# Fitting a Minibinder to SDH Assembly Factor 2

The surface that this binder covers on SDH assembly factor 2 is mostly helical and lies mainly near the start of the target chain shown. Leucines, isoleucines and alanines give it a hydrophobic character, with polar and charged residues among them. The binder is a 64-residue miniprotein that meets this surface with two helices.

Target sequence: MLENGLLLSTFAASHLNRMNENQIKQYDTLINKPSNDWDLYYWATGNQPTPEEYDNEVMEMLKKHAQNENKENRSRQPDLY

Starting binder: QNHFLSSAEQREERRIRRILERAEMELQEELAETKRKGASSRSRILIRTLKRVIRITENLLAQL

In silico complex, binder last:
């Protein structure tokens, strides 16, 4: 899935080399354990609640990353008021 | 027909290619650091995870 792959790839480019071992393990689990790419994307964007199993520090970082991607899109909406 | 990439889609493809290049560079840097300092448990899982990110990013490009 294009959006999920883009989210994960951009997150890794920005964060992965600065993460500690536990964080990298959490990320590795997130990208391997769920077999449904749409579920991860919907969790990270807040469209569905995150299962407790995957509600960890790296998921919070991923949610913040997804919000930053939205900030870049918001630059095309100058008339917020 | 709409099989060609628009200007926005061309910019996205370039962004994805840059991400792939950076991930490959980071993998090579971590491999080089492992040679210099020896493998740590962190370095081993980082290398494995970077390889998977590269595969994910290559699959993105193949869908374009």
């Amino acid at each position: 899935m294009l959006e999920n792959g883009l989210l994960l790839s951009t997150f890794a480019a920005s964060h992965l080399n600065r993460m500690n071992e536990n964080q990298i393990k959490q990320y590795d689990t997130l990208i391997n354990k769920p077999s449904n790419d749409w579920d991860l994307y919907y969790w990270a964007t807040g469209n569905q609640p995150t299962p407790e199993e995957y509600d960890n520090e790296v998921m919070e970082m991923l949610k913040k990353h997804a919000q930053n991607e939205n900030k870049e899109n918001r630059s095309r909406q100058p008339d917020l008021y | 027909q709409n099989h060609f990439l628009s200007s926005a889609e061309q910019r996205e493809e370039r962004r994805i290619r840059r991400i792939l290049e950076r991930a490959e560079m980071e993998l090579q840097e971590e491999l080089a650091e492992t040679k210099r300092k020896g493998a740590s448990s962190r370095s081993r899982i980082l290398i494995r995870t970077l390889k998977r990110v590269i595969r994910i990013t290559e699959n993105l490009l193949a869908q374009l």

All structures and binding outcomes here are computed predictions, and none rests on an experiment. Each step makes one substitution in the binder and compares it with the baseline, the best design so far.

## Step 1: p.Arg48Tyr

Binder Arg48, on helix 2, forms a salt bridge with target Asp28. What happens with tyrosine in its place?

Result: The substitution is strongly disfavored by the calculation and is dropped. The variant has no reliable placement on the target. Tyrosine can donate a hydrogen bond, but it lacks the positive charge that probably matters beside the aspartate.

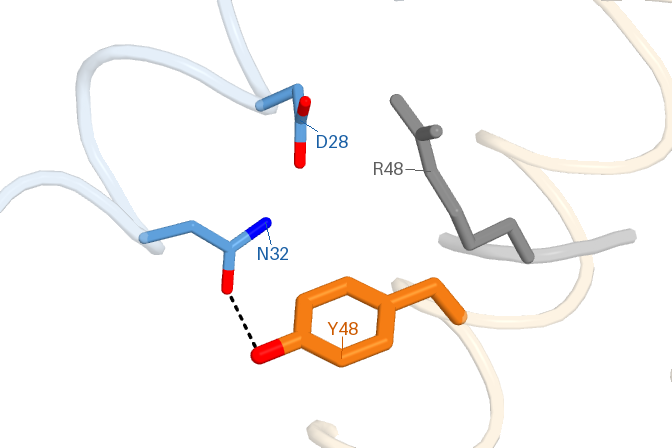
Close-up of p.Arg48Tyr, with the old side chain in gray, the new one in orange, and target Asp28 and Asn32 in blue. Here and below, any dashes link polar atoms that lie close in one sampled model; some don't hold up in repeat predictions, and the text doesn't count them.

## Step 2: p.Ile16Tyr

Binder Ile16, on helix 1, rests against target Leu6. How does tyrosine fare here?

Result: It is predicted to impair binding severely, so isoleucine stays. No dependable complex emerges. A long aromatic side chain with a polar tip may fit poorly where a compact aliphatic one meets the leucine.

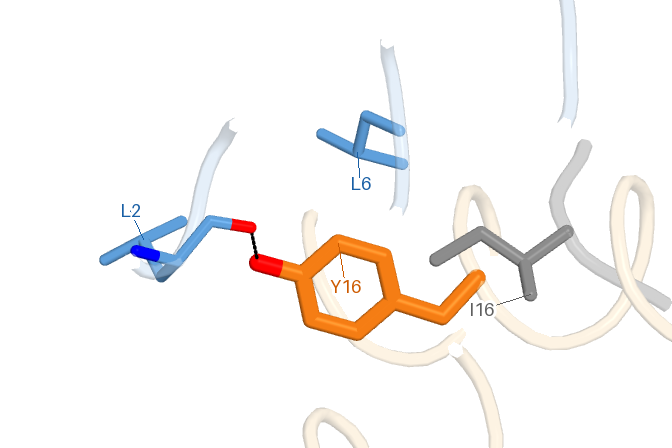
The p.Ile16Tyr site beside target Leu2 and Leu6.

## Step 3: p.Leu60Phe

Binder Leu60, near the end of helix 2, lies against target Leu2, Gly5 and Leu6. What does phenylalanine do?

Result: The calculation disfavors it, and the baseline stands. The binder's position becomes uncertain. Glycine lets a neighboring helix approach closely, so a rigid ring may be hard to accommodate even though it is hydrophobic.

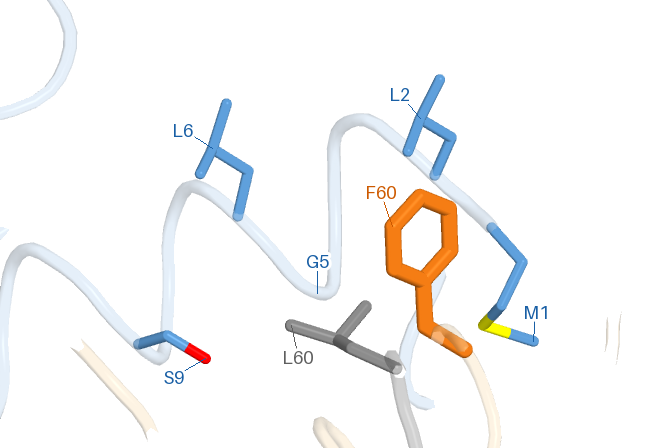
The p.Leu60Phe site with target Met1, Leu2, Gly5, Leu6 and Ser9.

## Step 4: p.Arg48Lys

Binder Arg48 pairs with target Asp28. What follows if lysine supplies the positive charge instead?

Result: Lysine is predicted to improve binding greatly and joins the baseline. It keeps the salt bridge and also nestles against Asp28, which binder Ile45 now touches too. Since both side chains are positive, the gain may come from the fit of lysine's shorter reach and smaller charged group.

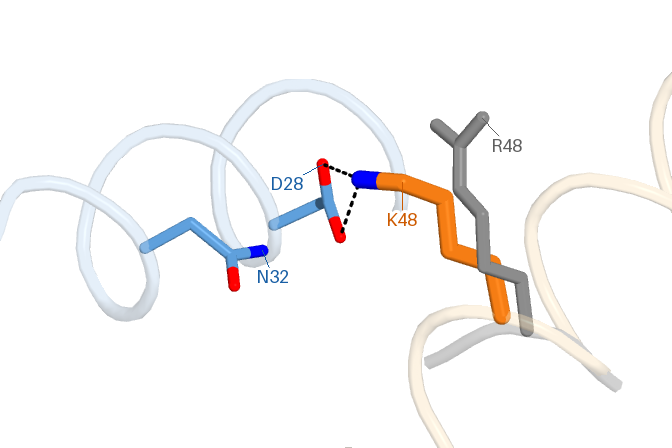
Close-up of p.Arg48Lys with target Asp28 and Asn32.

## Step 5: p.Arg42Leu

Binder Arg42, on helix 2, hydrogen-bonds to the backbone of target Asn17 and Met19 and leans on target Glu21 and Ile24. What if it becomes leucine?

Result: This is heavily disfavored by the calculation, and arginine remains. The variant finds no convincing bound arrangement. Leucine's side chain cannot donate hydrogen bonds, so it probably gives up an anchor where the target's helix runs into a loop.

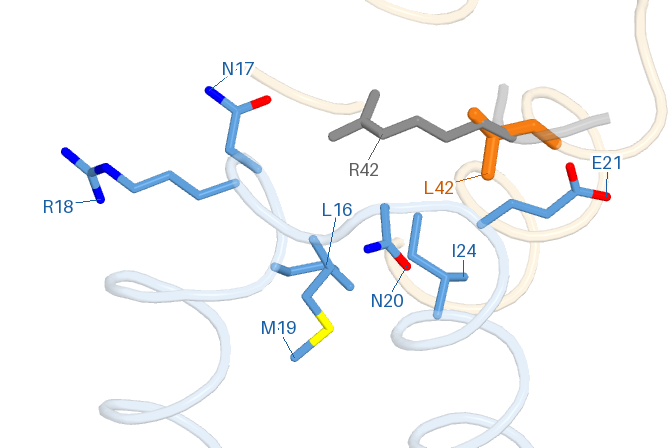
The p.Arg42Leu site amid target residues including Asn17, Met19, Glu21 and Ile24.

## Step 6: p.Lys48Ile

Binder Lys48 offers target Asp28 both close contact and an opposite charge. How does isoleucine compare?

Result: Isoleucine is predicted to impair binding sharply and is discarded. The complex is too uncertain to assign contacts. A branched hydrocarbon would leave the aspartate without this charge partner, a likely reason for the loss.

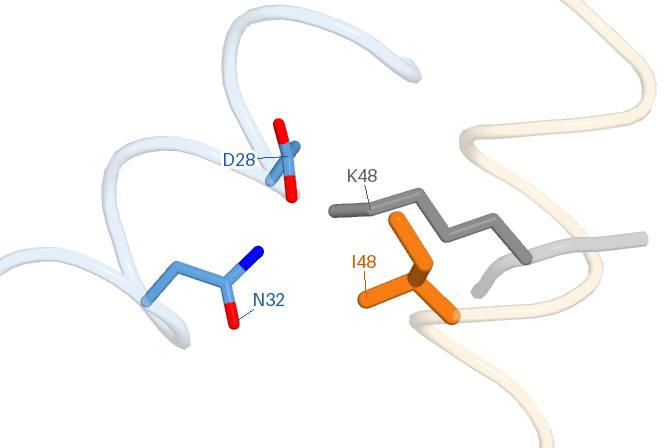
Close-up of p.Lys48Ile with target Asp28 and Asn32.

## Step 7: p.Leu60His

Binder Leu60 still covers target Leu2, Gly5 and Leu6. What is the effect of histidine?

Result: The calculation strongly disfavors it, so leucine stays. No trustworthy placement is found. Like phenylalanine, histidine brings a rigid ring, and its polarity may add a further cost beside the target's leucines.

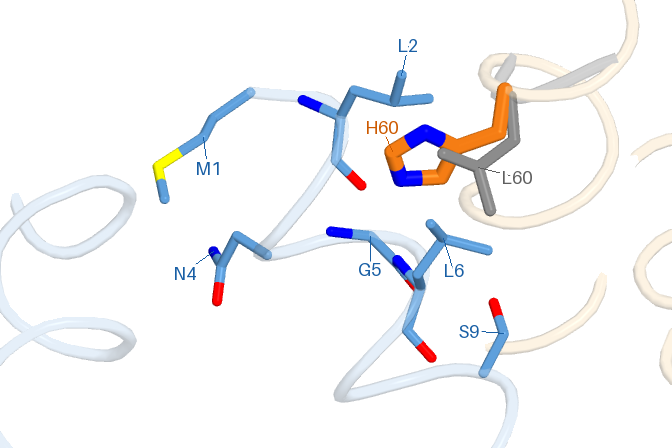
The p.Leu60His variant laid onto the earlier design's pose, near target residues including Leu2, Gly5 and Leu6.

## Step 8: p.Lys48Ala

Binder Lys48 reaches across to target Asp28. What happens when it is trimmed to alanine?

Result: The trim is predicted to impair binding greatly, and lysine is kept. The bound arrangement is again unresolved. Alanine is unlikely to crowd anything, so missing charge is the simplest explanation that also covers tyrosine and isoleucine.

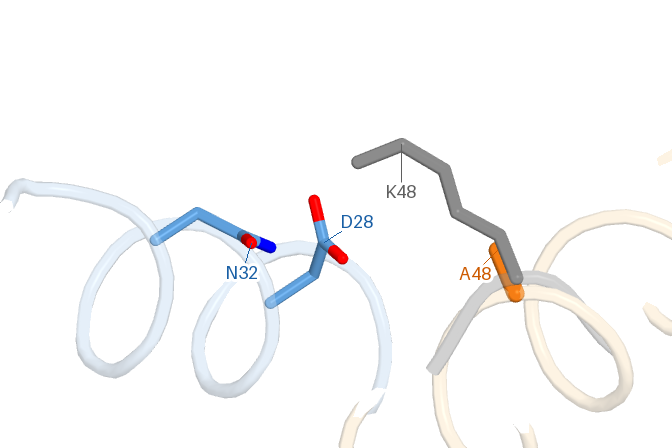
The p.Lys48Ala variant superimposed on the earlier design's pose, with target Asp28 and Asn32.

## Step 9: p.Arg52Met

Binder Arg52, on helix 2, lies against target Ile31. How does methionine serve in that role?

Result: It is strongly disfavored by the calculation and is not retained. The binder cannot be placed with confidence. The Ile31 contact alone does not explain this, since methionine suits hydrophobic neighbors. Arginine's charged tip may matter near target Asp28 and Asn32.

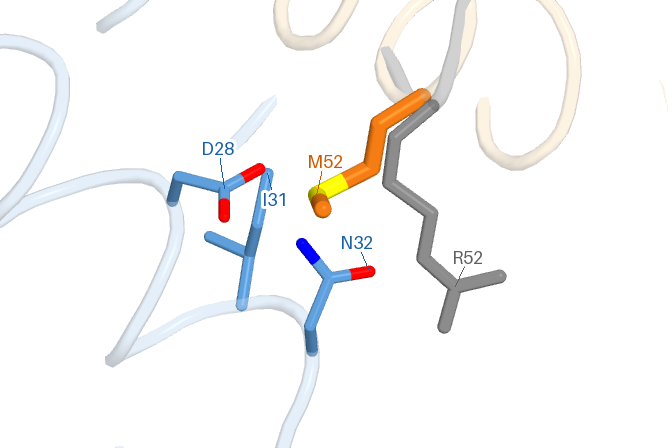
The p.Arg52Met variant overlaid on the earlier design's pose, with target Asp28, Ile31 and Asn32.

## Step 10: p.Leu50Ala

Binder Leu50, on helix 2, meets target Leu16. What does shortening it to alanine do?

Result: The substitution is predicted to impair binding, and the baseline holds. Ala50 only grazes Leu16, while binder Ile16 and Leu60 both lose contact with target Leu6. Leucine's bulk probably helps seat the binder beyond its immediate neighborhood.

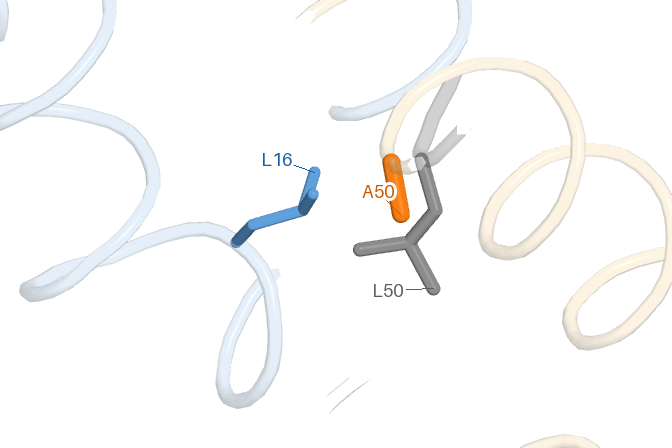
Close-up of p.Leu50Ala opposite target Leu16.

## Step 11: p.Glu12Thr

Binder Glu12, on helix 1, touches target Leu6. What changes with threonine?

Result: Predicted binding is essentially unchanged, so glutamate stays. Thr12 touches the same leucine, which suggests that this contact needs neither glutamate's charge nor its length.

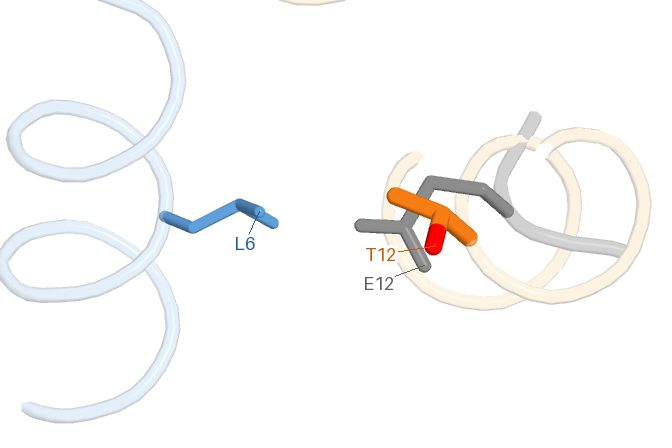
The p.Glu12Thr site next to target Leu6.

## Step 12: p.Leu60Ala

Binder Leu60 sits over target Leu2, Gly5 and Leu6. How does the much smaller alanine fare?

Result: The calculation is about neutral, and leucine remains. Ala60 makes only faint contact with those residues. Set beside phenylalanine and histidine, this suggests that avoiding a ring matters more here than filling the space.

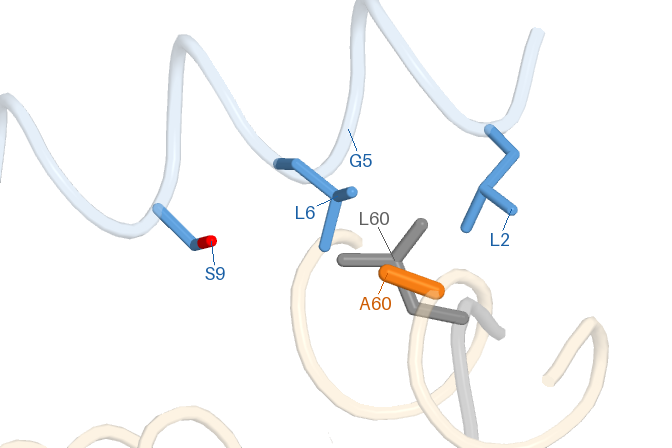
Close-up of p.Leu60Ala with target Leu2, Gly5, Leu6 and Ser9.

## Step 13: p.Glu30Asp

Binder Glu30, on helix 1, makes no consistent contact with the target. What comes of aspartate, which has the same charge and one less methylene group?

Result: Aspartate is favored by the calculation and enters the baseline alongside Lys48. Asp30 touches target Asn17, and contacts shift along helix 1. Binder Ile16, Leu20 and Ala23 gain target Leu2, Leu6 and Ser9, respectively. Binder Arg15 loses its salt bridge to target Glu69, and binder Ile19 leaves target Ser9 and Thr10. The benefit may come from this resettling of the helix as much as from the new local contact.

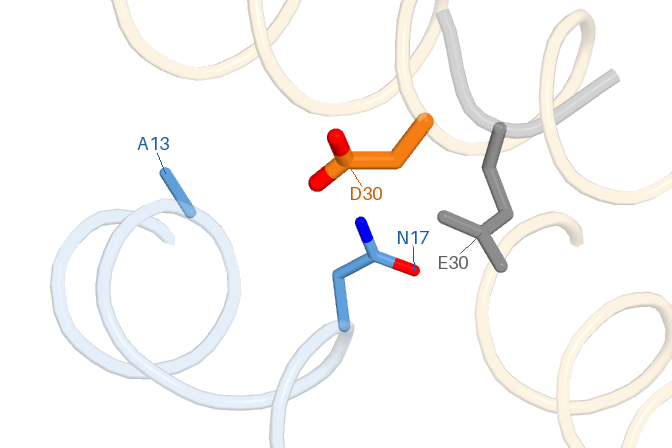
The p.Glu30Asp site with target Ala13 and Asn17, the old binder laid onto the new pose.

## Step 14: p.Gln63Glu

Binder Gln63, at the end of helix 2, has no regular partner on the target. What does glutamate's negative charge do there?

Result: Predicted binding stays about level, and glutamine is kept. Glu63 also remains outside the interface, where its charge probably has little to act on.

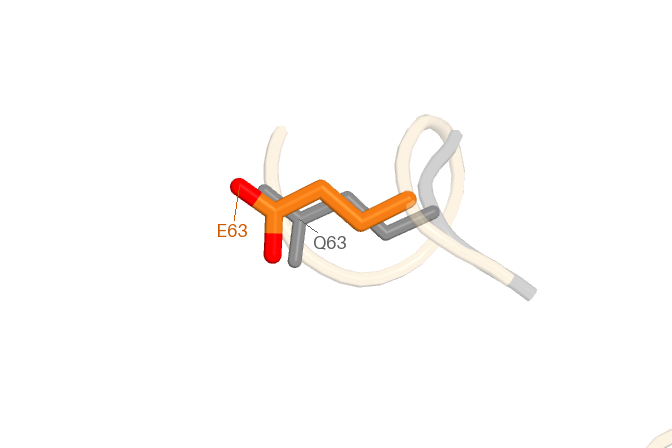
Close-up of p.Gln63Glu, with no target residue near enough to draw.

## Step 15: p.Arg22Ala

Binder Arg22, on helix 1, forms no lasting contact with the target. What if alanine replaces it?

Result: The calculation shows no clear preference, so the baseline stands. Ala22 does not engage the target either, and alanine's compatibility with helices probably preserves the local structure.

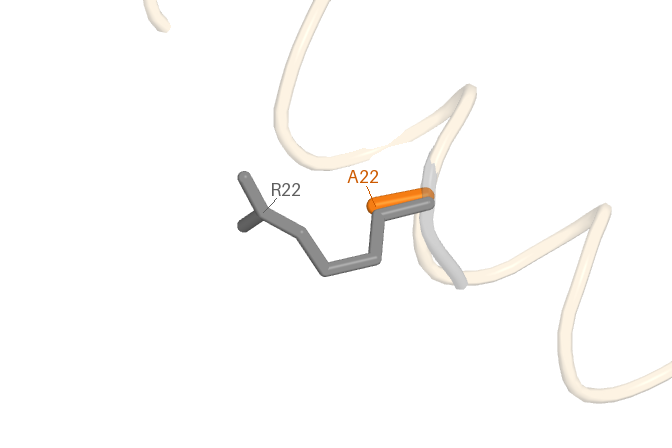
The p.Arg22Ala site, with no target residue close enough to show.

## Step 16: p.Ile45Val

Binder Ile45, on helix 2, presses against target Ile24 and Lys25. How does the slightly smaller valine compare?

Result: The two are roughly equivalent in predicted binding, and isoleucine stays. Val45 keeps both contacts, probably because it is also branched and hydrophobic. Binder Lys48 regains its salt bridge to target Asp28, which the current baseline lacks, without a clear overall benefit.

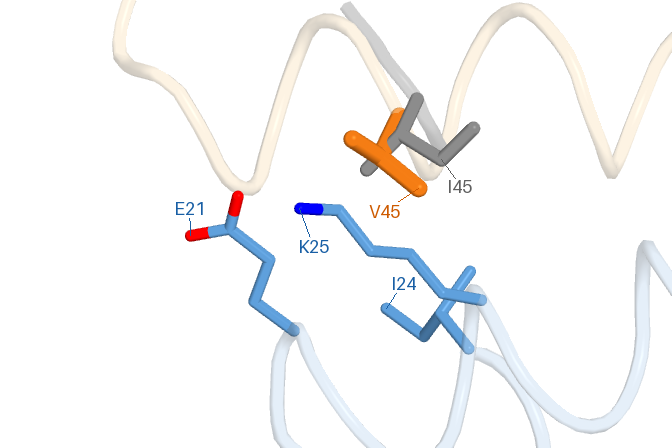
Close-up of p.Ile45Val with target Glu21, Ile24 and Lys25.

## Step 17: p.Arg44Glu

Binder Arg44 lies between interface residues on helix 2 but has no persistent target contact itself. What does reversing its charge do?

Result: Glutamate is neither favored nor disfavored by the calculation and is not adopted. Glu44 likewise finds no target partner, although binder Leu64 gains contact with target Leu2. Charge seems to matter little at this position.

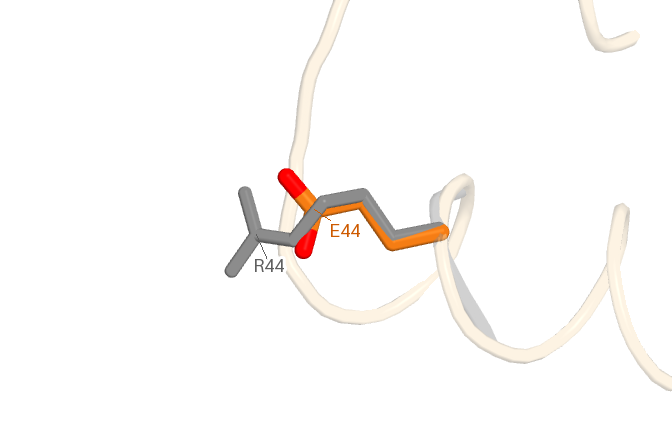
Close-up of p.Arg44Glu, with no target residue within drawing range.

## Step 18: p.Leu60Asn

Binder Leu60 now contacts target Leu2 and Gly5. What happens with polar asparagine?

Result: Predicted binding is much the same, and leucine is retained. Asn60 touches only Leu2, and binder Arg52 no longer rests against target Asp28. Polarity alone therefore seems an unlikely cause of the histidine result, which strengthens the case for ring shape and bulk.

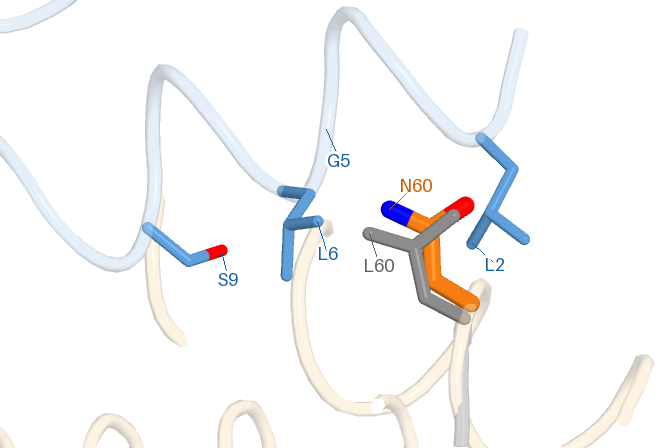
The p.Leu60Asn site with target Leu2, Gly5, Leu6 and Ser9.

## The resulting design

The best design carries p.Arg48Lys and p.Glu30Asp. Together they are predicted to improve binding greatly over the start, and the interface is modelled with confidence.

Final binder: QNHFLSSAEQREERRIRRILERAEMELQEDLAETKRKGASSRSRILIKTLKRVIRITENLLAQL

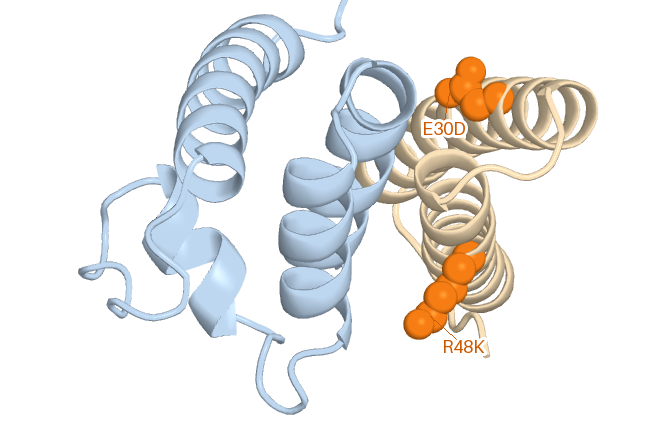
The whole final complex, with the target in pale blue, the binder in pale orange, and the substituted Asp30 and Lys48 side chains as orange spheres.

## What this target wants from a binder

The predictions favor a hydrophobic center on helix 2. Binder Ile45, Leu46, Thr49, Leu50 and Val53 cover the patch around target Ala12, Leu16, Ile24 and Tyr27. Leucine is preferred to alanine at position 50, while position 45 accepts isoleucine or valine. The other three are untested, as are binder Ser41 and Thr57, which hydrogen-bond to target Glu21 and Ser9.

Around that center, the predictions favor particular positive side chains on the binder: arginine at 42 for the target backbone at Asn17 and Met19, and lysine at 48 with arginine at 52 near target Asp28. In the final model Arg52 holds the salt bridge to Asp28, so the preference may be for well-placed positive charge in this region more than for one fixed pair.

On helix 1, the calculation prefers isoleucine to tyrosine at binder position 16, facing target Leu2 and Leu6, and aspartate to glutamate at 30, beside target Asn17. Binder positions 12, 22, 44 and 63 each tolerate the one substitution tried, and position 60 accepts leucine, alanine or asparagine. The predictions argue against uncharged replacements at 42, 48 and 52, loss of bulk at 50, and aromatic rings at 16 and 60.